Substitutions in an antibody Fv against a DUF4065 protein

The target is a DUF4065 domain-containing protein from Capnocytophaga: MSYNVNQVANWLIEKANNADNGDSITNLKLQKLLYYMQGYYLAVFGKPLFEEDIEAWQYGPVVPKSYDKFSTYGKGVLMPTSEGVASFKEEEEELLNEVFEVYNDYSAVGLMHKTHNEPTWKETPIGKGNVISKEKMSKYFATKIDWNA

The starting Fv has a heavy chain (HC) and a light chain (LC), each numbered sequentially: VH: DVQLQESGPSLVKPSQTLSLTCSVTGDSVDSNIISWIRKFPGNRLEYMGFVAYNGVPNYNPSLKSRISITRDTSKNQYYLDLNSVTTEDTATYYCANFIGRYWGQGTLVTVSA VL: DIVLTQSPATLSVTPGNSVSLSCRASQSVKKLVHWYQQKSHESPRLLIKYASTSLSGIPSRFSGSGSGTDFTLSINSVETEDFGMYFCQQGVLFPRTFGGGTKLEIK

Computed backbone of the complex, before any changes:
């Protein structure tokens, strides 16, 4: 079973807004965090966290439906929508909490630069409609579960 | 509730391969990720690794060259192989679910000539 | 690797008194610390996740606190069944590591 991407986004926005550290969560940062959440979830659980595709845009990976949802904020700090917060199974939430703690420490621009050096984004043509395959994400993030590598 | 049980030999000779099985039974067994953990004499715990739902393993770097963790989904069994063992691998071996809520009883494996 | 240092190594307490067990990380682990109890001849038992979140069925006398590098497990009014080893653990995605343990024993 996969989750509603907007409810996953709301979960991230709430965590970021309540975090003691890290930059404010903007639409740019949200899209990068969604990409990392999906990648690690695919690698560990072998299924997608959400079904929506992630595309390779100029400033890094983007979930277009989620990006459009929050576009009225411009570059501003996001607030959760009325769609509610995803409720994860305990083992899923443990993984997603760790991913959040690691990647929330980066700025939006920092995450953009980091994604530009990853084969998932690099090996996908830049532009709307150009999907970063779930298979490519799963393969790449399986090599990244060891954070020291 | 999920129940885990380790099985395998209690004595292994140096340079041989230590092979253990974790059998998983009970409610909600279908989606478990099973980890292997060992406790040395002196009460030190070491996380050894796990295998993802898609069969991709994640190993403690200190064991990476010697360890293999696999699964048989049709039997709900998880396997640990540790190659080229020495007396320093003497420990109680546990399997546990990913979050550490359910643990097996543990099995003591002694590595001795 | 992130090293967790638990202190003291052994803590002697009279039942009914309260104790605090320390776990220190070599670098920040945010709130990603979990506490286990292990009694003689038993498997580890998960008590606390994310520094302070108690699992269902864990007696209320157990509580956890801390963030960053310094974490504490508190046991209010220790009972005789509480004696044993206590371990802290960090991480899910990093090489997970355990502290060296604190032995809680009867005074």
């Amino acid at each position: 079973m996969s989750y509603n991407v907007n409810q996953v986004a709301n979960w991230l926005i709430e965590k970021a807004n309540n975090a003691d550290n890290g930059d404010s969560i903007t639409n740019l940062k949200l899209q990068k965090l969604l990409y990392y959440m999906q990648g690690y979830y695919l690698a560990v659980f072998g299924k997608p966290l959400f079904e929506e595709d992630i595309e390779a845009w100029q400033y890094g990976p983007v979930v277009p439906k989620s990006y459009d949802k929050f576009s009225t904020y411009g570059k501003g700090v996001l607030m959760p929508t009325s769609e509610g917060v995803a409720s994860f199974k305990e083992e899923e939430e443990e993984l997603l909490n760790e991913v959040f703690e690691v990647y929330n420490d980066y700025s939006a621009v920092g995450l953009m630069h980091k994604t530009h050096n990853e084969p998932t984004w690099k090996e996908t043509p830049i532009g709307k409609g150009n999907v970063i395959s779930k298979e490519k994400m799963s393969k790449y993030f399986a090599t990244k579960i060891d954070w020291n590598a | 509730d999920v129940q885990l049980q380790e099985s395998g030999p209690s004595l292994v000779k140096p340079s041989q391969t230590l092979s253990l099985t974790c059998s998983v039974t009970g409610d909600s067994v279908d989606s478990n990720i099973i980890s292997w953990i060992r406790k040395f004499p002196g009460n030190r715990l070491e996380y050894m690794g796990f295998v993802a739902y898609n069969g991709v393993p994640n190993y403690n770097p200190s064991l990476k060259s010697r360890i293999s963790i696999t699964r048989d989904t049709s039997k709900n069994q998880y396997y640990l192989d540790l190659n080229s063992v020495t007396t320093e691998d003497t420990a109680t071996y546990y399997c546990a679910n990913f979050i550490g809520r359910y643990w097996g009883q543990g099995t003591l494996v002694t590595v001795s000539a | 690797d992130i090293v967790l240092t638990q202190s003291p190594a052994t803590l002697s307490v009279t039942p009914g008194n309260s104790v605090s067990l320390s776990c220190r990380a070599s670098q920040s682990v945010k709130k990603l610390v979990h506490w286990y109890q292990q009694k003689s001849h038993e498997s580890p038992r998960l008590l606390i996740k994310y520094a302070s979140t108690s699992l269902s069925g864990i007696p209320s006398r157990f509580s956890g606190s801390g963030s960053g590098t310094d974490f504490t497990l508190s046991i209010n009014s220790v009972e005789t069944e509480d004696f044993g080893m206590y371990f802290c653990q960090q991480g899910v995605l990093f090489p997970r590591t355990f502290g060296g343990g604190t032995k809680l024993e009867i005074k």

All structures and outcomes here are computed predictions, with no binding measurements behind them.

Step 1 makes the substitution HC F50V in CDR-H2, where the phenylalanine only grazes target I145. It is predicted to be strongly deleterious and is dropped. No reliable pose emerges, so the ring may matter for supporting the binder's own loops.

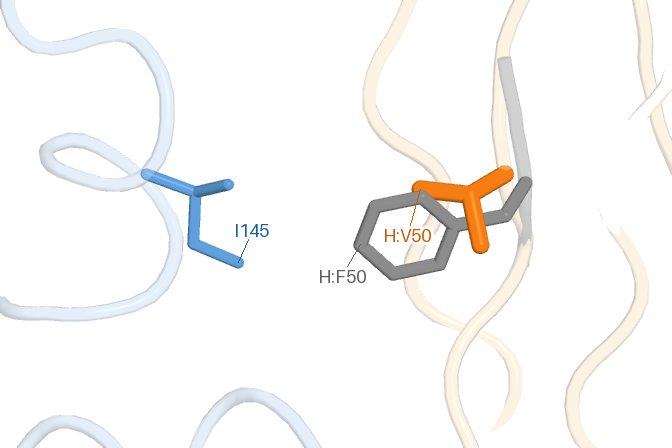
HC F50V is overlaid on the earlier pose near target I145, with the old side chain gray, the new one orange and target residues blue. Dashes in these pictures mark polar contacts in a single prediction; the text goes by what most predictions agree on, which may be fewer bonds.

Step 2 combines HC D30L in CDR-H1 with HC F98Y in CDR-H3. The aspartate has no lasting target contact, and the phenylalanine brushes target V44 and E91. The pair is predicted to stabilize the complex and becomes the baseline. The leucine just reaches target E91, the tyrosine packs against E94, and HC V56 settles onto target A142, I145 and D146. Removing a negative charge near glutamates may help, as may the packing, but neither substitution is tested alone.

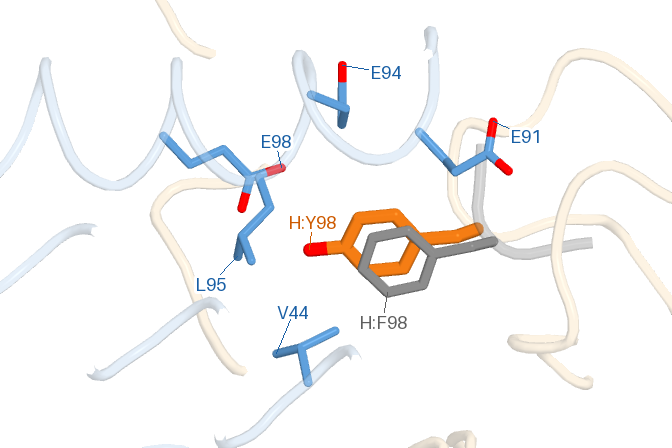
HC F98Y is shown with target V44, E91, E94, L95 and E98.

Step 3 introduces HC A52F and HC Y98R, replacing residues that rest on target V44 and E94, respectively. This is predicted to be deleterious, and the baseline stands. The phenylalanine gains contacts and the arginine forms a salt bridge with target E98, but the pose shifts, costing HC Y53 its backbone hydrogen bond to target V44 and HC V56 its packing on target A142 and I145. These losses probably outweigh the gains.

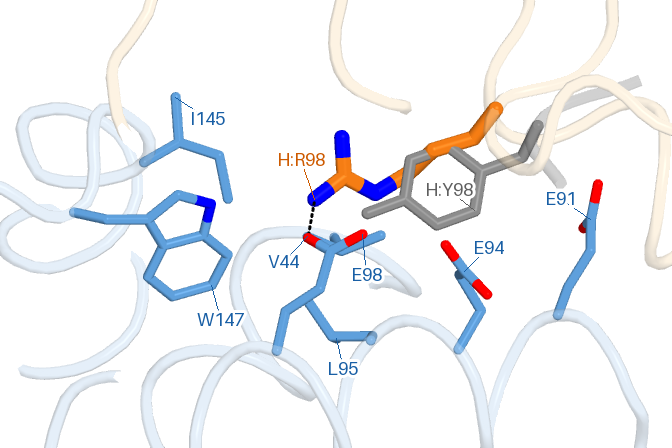
HC Y98R is shown among target residues including E91, E94 and E98.

Step 4 pairs HC Y53F with LC K49D. The tyrosine lies against target F45 and bonds to V44 through the backbone, while the framework lysine forms a salt bridge with target E94. The pair is predicted to destabilize the complex severely and is discarded. No dependable pose results. An aspartate facing a glutamate suggests charge repulsion, although the two effects are not separated.

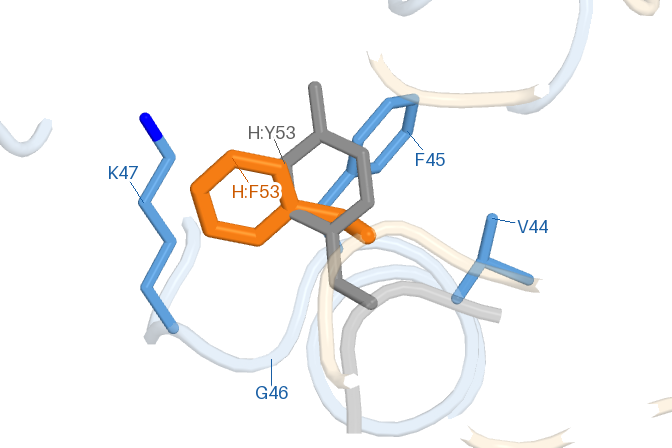
HC Y53F is overlaid on the earlier pose beside target V44, F45, G46 and K47.

Step 5 is LC P95Q, at a CDR-L3 proline that rests against target W147. It is predicted to be beneficial and is carried forward. The glutamine keeps that packing, LC D1 gains a hydrogen bond to the same tryptophan, and LC F94 reaches target Y40, though LC R96 loses a salt bridge to target E94. Releasing proline's backbone constraint may let the loop fit better.

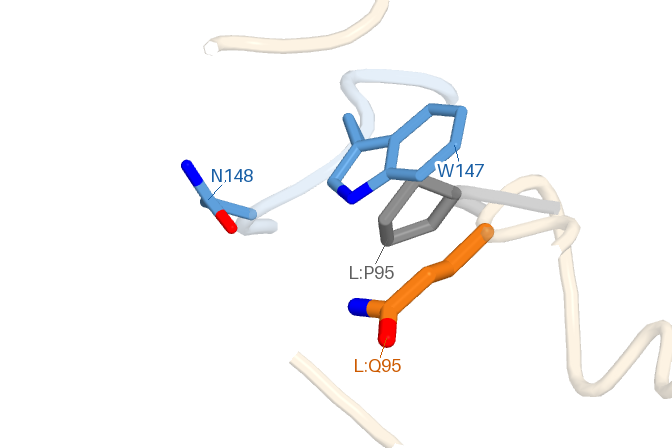
LC P95Q is shown with target W147 and N148.

Step 6 tries HC Y59W in CDR-H2, where the tyrosine skims target W147. The prediction is neutral, so the tyrosine stays. The larger ring only brushes target W147 and N148, and probably lies too far out to bury much surface.

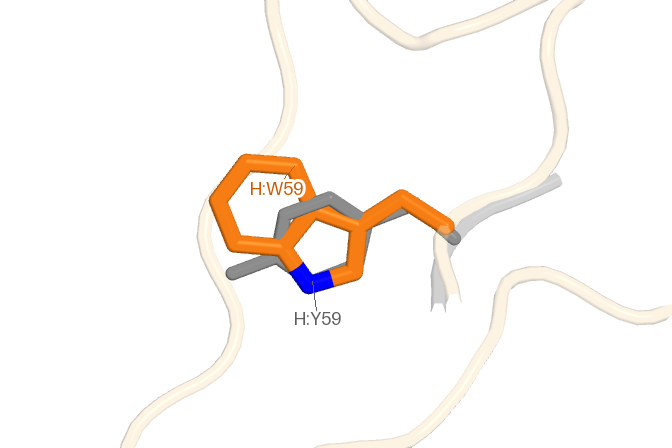
HC Y59W is shown with no target residue near enough to draw.

Step 7 makes HC S31V in CDR-H1, where the serine lightly touches target F45, K89 and E91. It is predicted to be neutral and is not kept. The valine grazes only E91. Neighboring HC N32 gains hydrogen bonds to that glutamate, and the contacts do not explain why these bring no benefit.

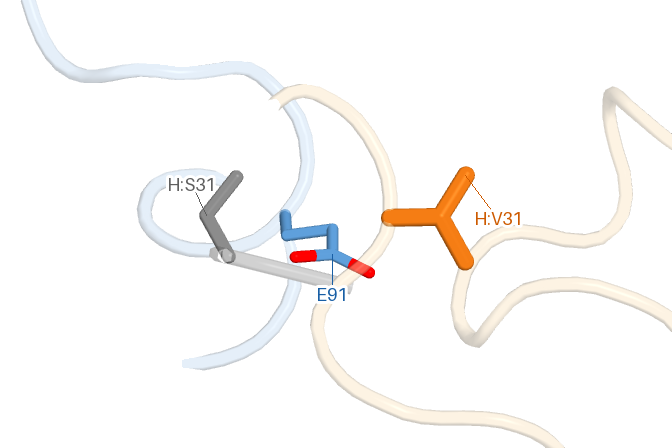
HC S31V is shown near target E91, with the old binder overlaid on the new pose.

Step 8 combines HC N54L with LC F94G. The asparagine skims target L42, A43, G46 and S138, while the phenylalanine packs among target Y40, V44, L95 and I145. Predicted stability is essentially unchanged, and neither is adopted. The glycine gives up that packing, but the leucine meets target G46, and HC N58 and LC T97 meet target W147. Gains and losses may cancel.

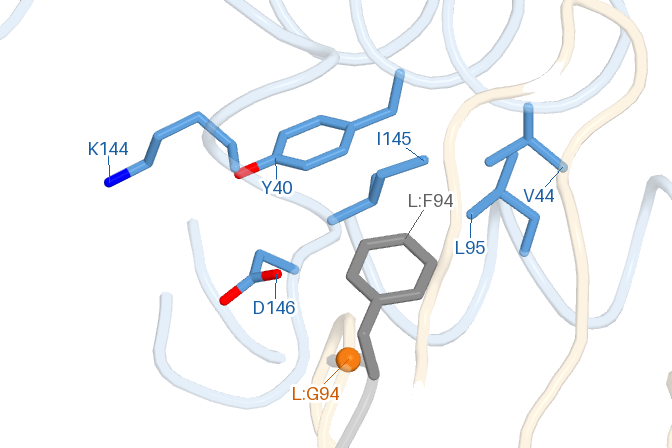
LC F94G is shown among target residues including Y40, V44, L95 and I145.

Step 9 is HC N58Y, at a CDR-H2 asparagine that hydrogen-bonds to the backbone of target I145. It is predicted to destabilize the complex, so the asparagine remains. The tyrosine packs against I145 without that bond, while HC I33 loses its packing on target V44, and HC V56 on target A142 and I145. The bulky ring probably keeps its neighbors from seating.

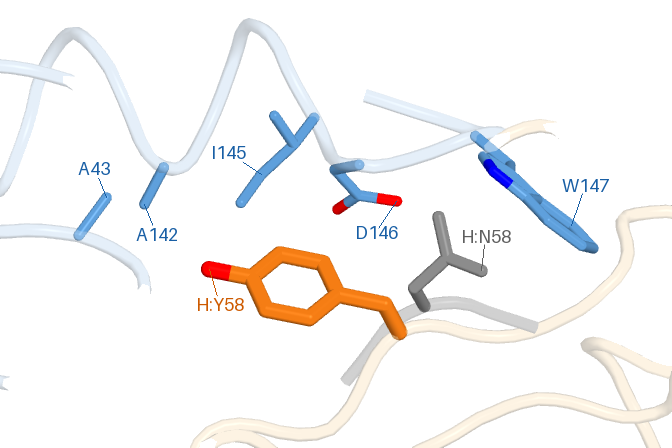
HC N58Y is shown with target A43, A142, I145, D146 and W147.

Step 10 makes LC R96N in CDR-L3, where the arginine forms a salt bridge with target E98. The predicted effect is neutral, leaving the baseline in place. The asparagine merely brushes target W147, and HC P61 gains packing on target N148. The bridge may contribute little overall, since pairing charges also costs them hydration.

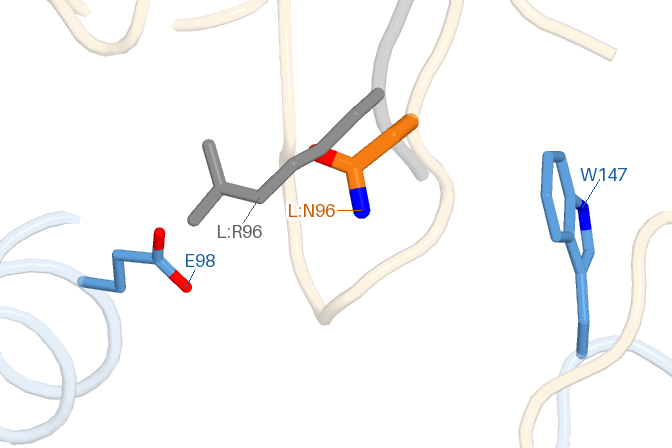
LC R96N is shown with target E98 and W147.

Step 11 tries HC Y53W, at the tyrosine that packs against target F45 and shares a backbone hydrogen bond with V44. This is predicted to be neutral and is set aside. Tryptophan preserves both interactions, so extra aromatic surface apparently adds little.

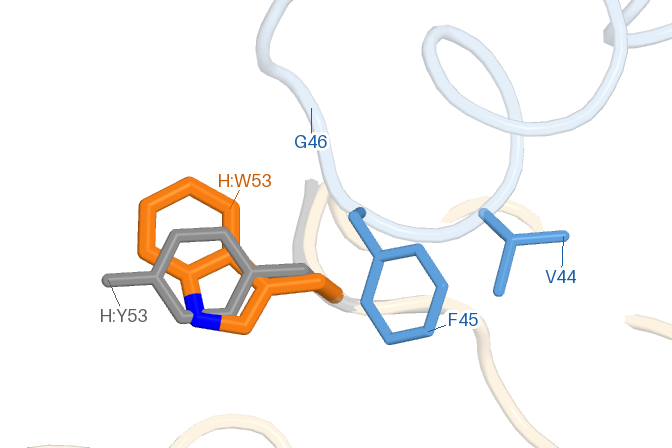
HC Y53W is shown with target V44, F45 and G46.

Step 12 makes HC Y53V, at the same tyrosine beside target V44 and F45. It is predicted to stabilize the complex and joins the baseline. Valine also preserves both interactions. HC S31 now packs against target F45 and gains a backbone hydrogen bond to target E91, while HC Y98 loses contacts with target E94 and E98. A compact side chain may give CDR-H1 room to approach.

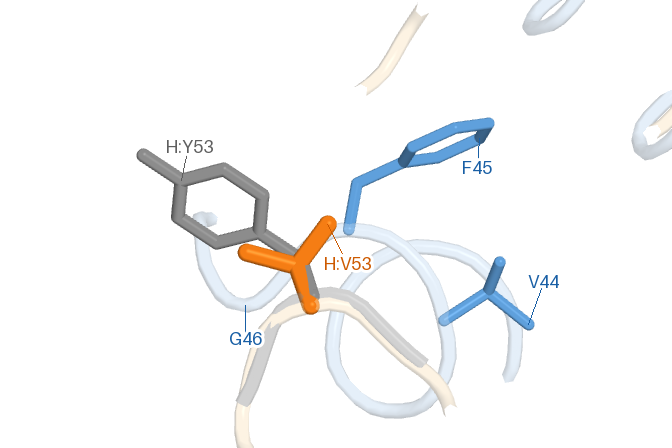
HC Y53V is shown with target V44, F45 and G46.

Step 13 introduces LC G91S, at a CDR-L3 glycine that grazes target E98. With a neutral prediction, it is not retained. The serine makes only glancing contact with target E94 and E98, so its hydroxyl seems to find no firm partner there.

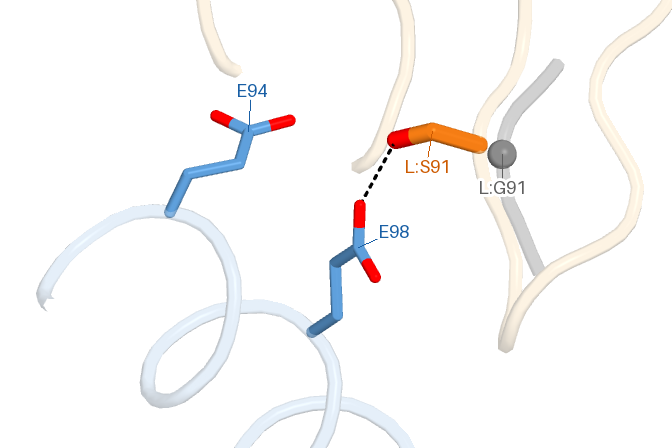
LC G91S is shown with target E94 and E98.

Step 14 combines HC N54G and HC N58G. The first asparagine skims target L42 and G46, and the second bonds to the backbone of target I145. Together they are predicted to be deleterious and are dropped. HC G54 gains a backbone hydrogen bond with target V44, but the bond to I145 disappears, along with some contacts at target E90 and E91. The missing bond and a floppier loop may both contribute.

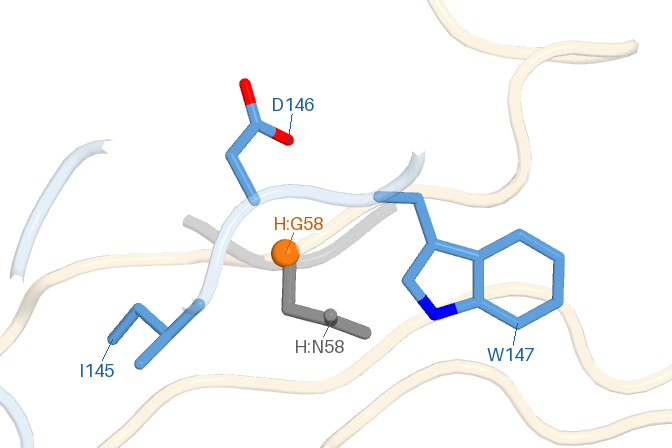
HC N58G is shown with target I145, D146 and W147.

Step 15 returns to HC S31V, now that the serine packs against target F45 and E91 and hydrogen-bonds to the latter. The substitution is again predicted to be neutral, and serine stays. Valine loses these interactions, but HC N32 and HC I33 form hydrogen bonds to target E91, which probably compensates.

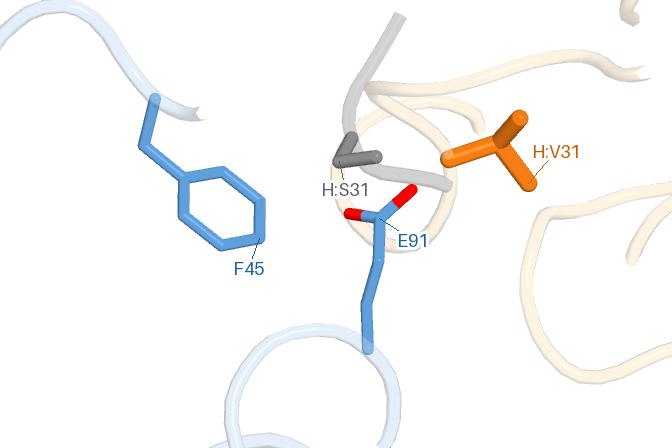
HC S31V is shown with target F45 and E91.

Step 16 pairs HC V29L with HC Y98F. The valine grazes target E91, while the tyrosine packs against that glutamate and bonds to it through the backbone. No appreciable change in stability is predicted, and the baseline holds. The leucine has no lasting contact, and phenylalanine keeps both interactions, suggesting that the hydroxyl is dispensable here.

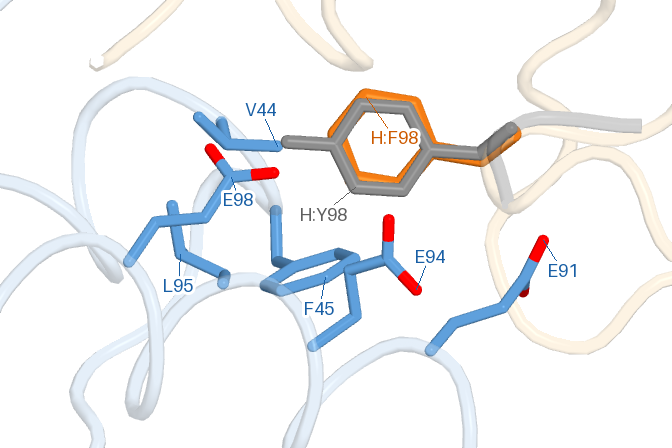
HC Y98F is shown among target residues including E91, E94 and E98.

Step 17 makes HC L30N and LC K31N. The leucine brushes target E91, and the CDR-L1 lysine brushes target D20 and E101. The pair is predicted to be neutral and is not adopted. HC N30 makes no steady contact, while LC N31 packs against and hydrogen-bonds to target E101. Losses elsewhere, including the bond from LC Q95 to the backbone of target W147, may offset this gain.

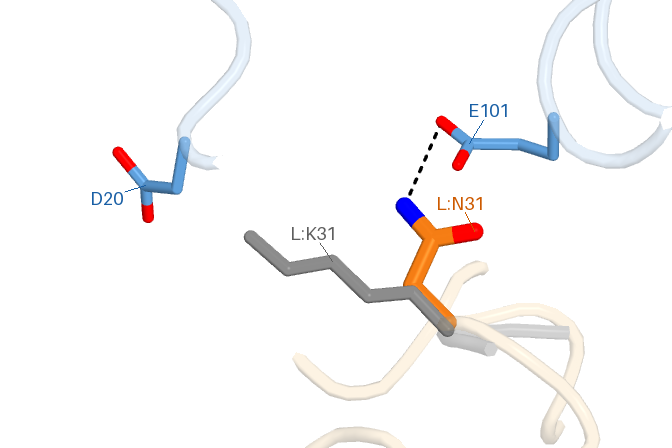
LC K31N is shown with target D20 and E101.

The best design is the baseline from step 12, carrying HC D30L, HC Y53V, HC F98Y and LC P95Q, and it is predicted to form a far more stable complex than the starting Fv: VH: DVQLQESGPSLVKPSQTLSLTCSVTGDSVLSNIISWIRKFPGNRLEYMGFVAVNGVPNYNPSLKSRISITRDTSKNQYYLDLNSVTTEDTATYYCANYIGRYWGQGTLVTVSA VL: DIVLTQSPATLSVTPGNSVSLSCRASQSVKKLVHWYQQKSHESPRLLIKYASTSLSGIPSRFSGSGSGTDFTLSINSVETEDFGMYFCQQGVLFQRTFGGGTKLEIK

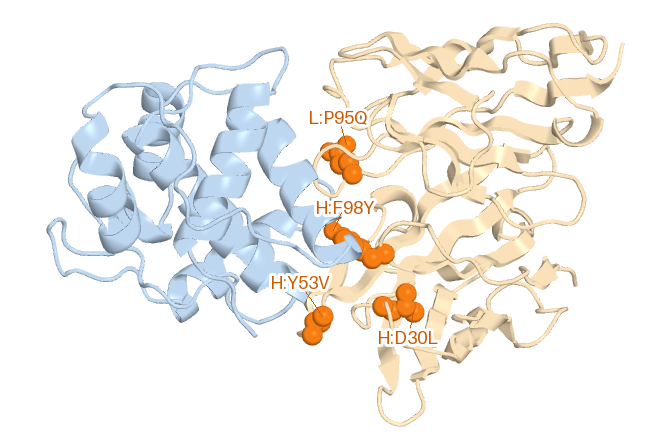
The final complex is shown with the target pale blue, the binder pale orange and the side chains that differ from the start as orange spheres.

The predictions favor a binder that covers both a nonpolar patch and an acidic helix on this target. Against target V44 and F45, they favor compact hydrophobic residues, as at HC I33, HC A52 and HC V53. Nearby, HC V56 packs against target A142 and I145, and HC N58 supplies a modestly sized hydrogen-bonding group for the I145 backbone. LC L93 and LC F94 cover the surface around target Y40, although the phenylalanine can be lost when HC N54L accompanies the change. Beside target W147, glutamine is favored over proline at LC position 95.

Along the acidic helix, HC R101, LC K49, LC R96 and LC K30 pair with target E90, E94, E98 and D105, respectively, though LC R96 appears replaceable. Target E91 takes hydrogen bonds from both CDR-H1 and CDR-H3, and the favored designs have an uncharged residue at HC position 30 and an aromatic one at HC position 98. The predictions argue against shrinking HC F50 to valine or enlarging HC N58 to tyrosine. Less certainly, because these came in pairs, they also disfavor an acid at LC position 49, a large ring at HC position 52 with arginine at 98, and glycines at both HC positions 54 and 58.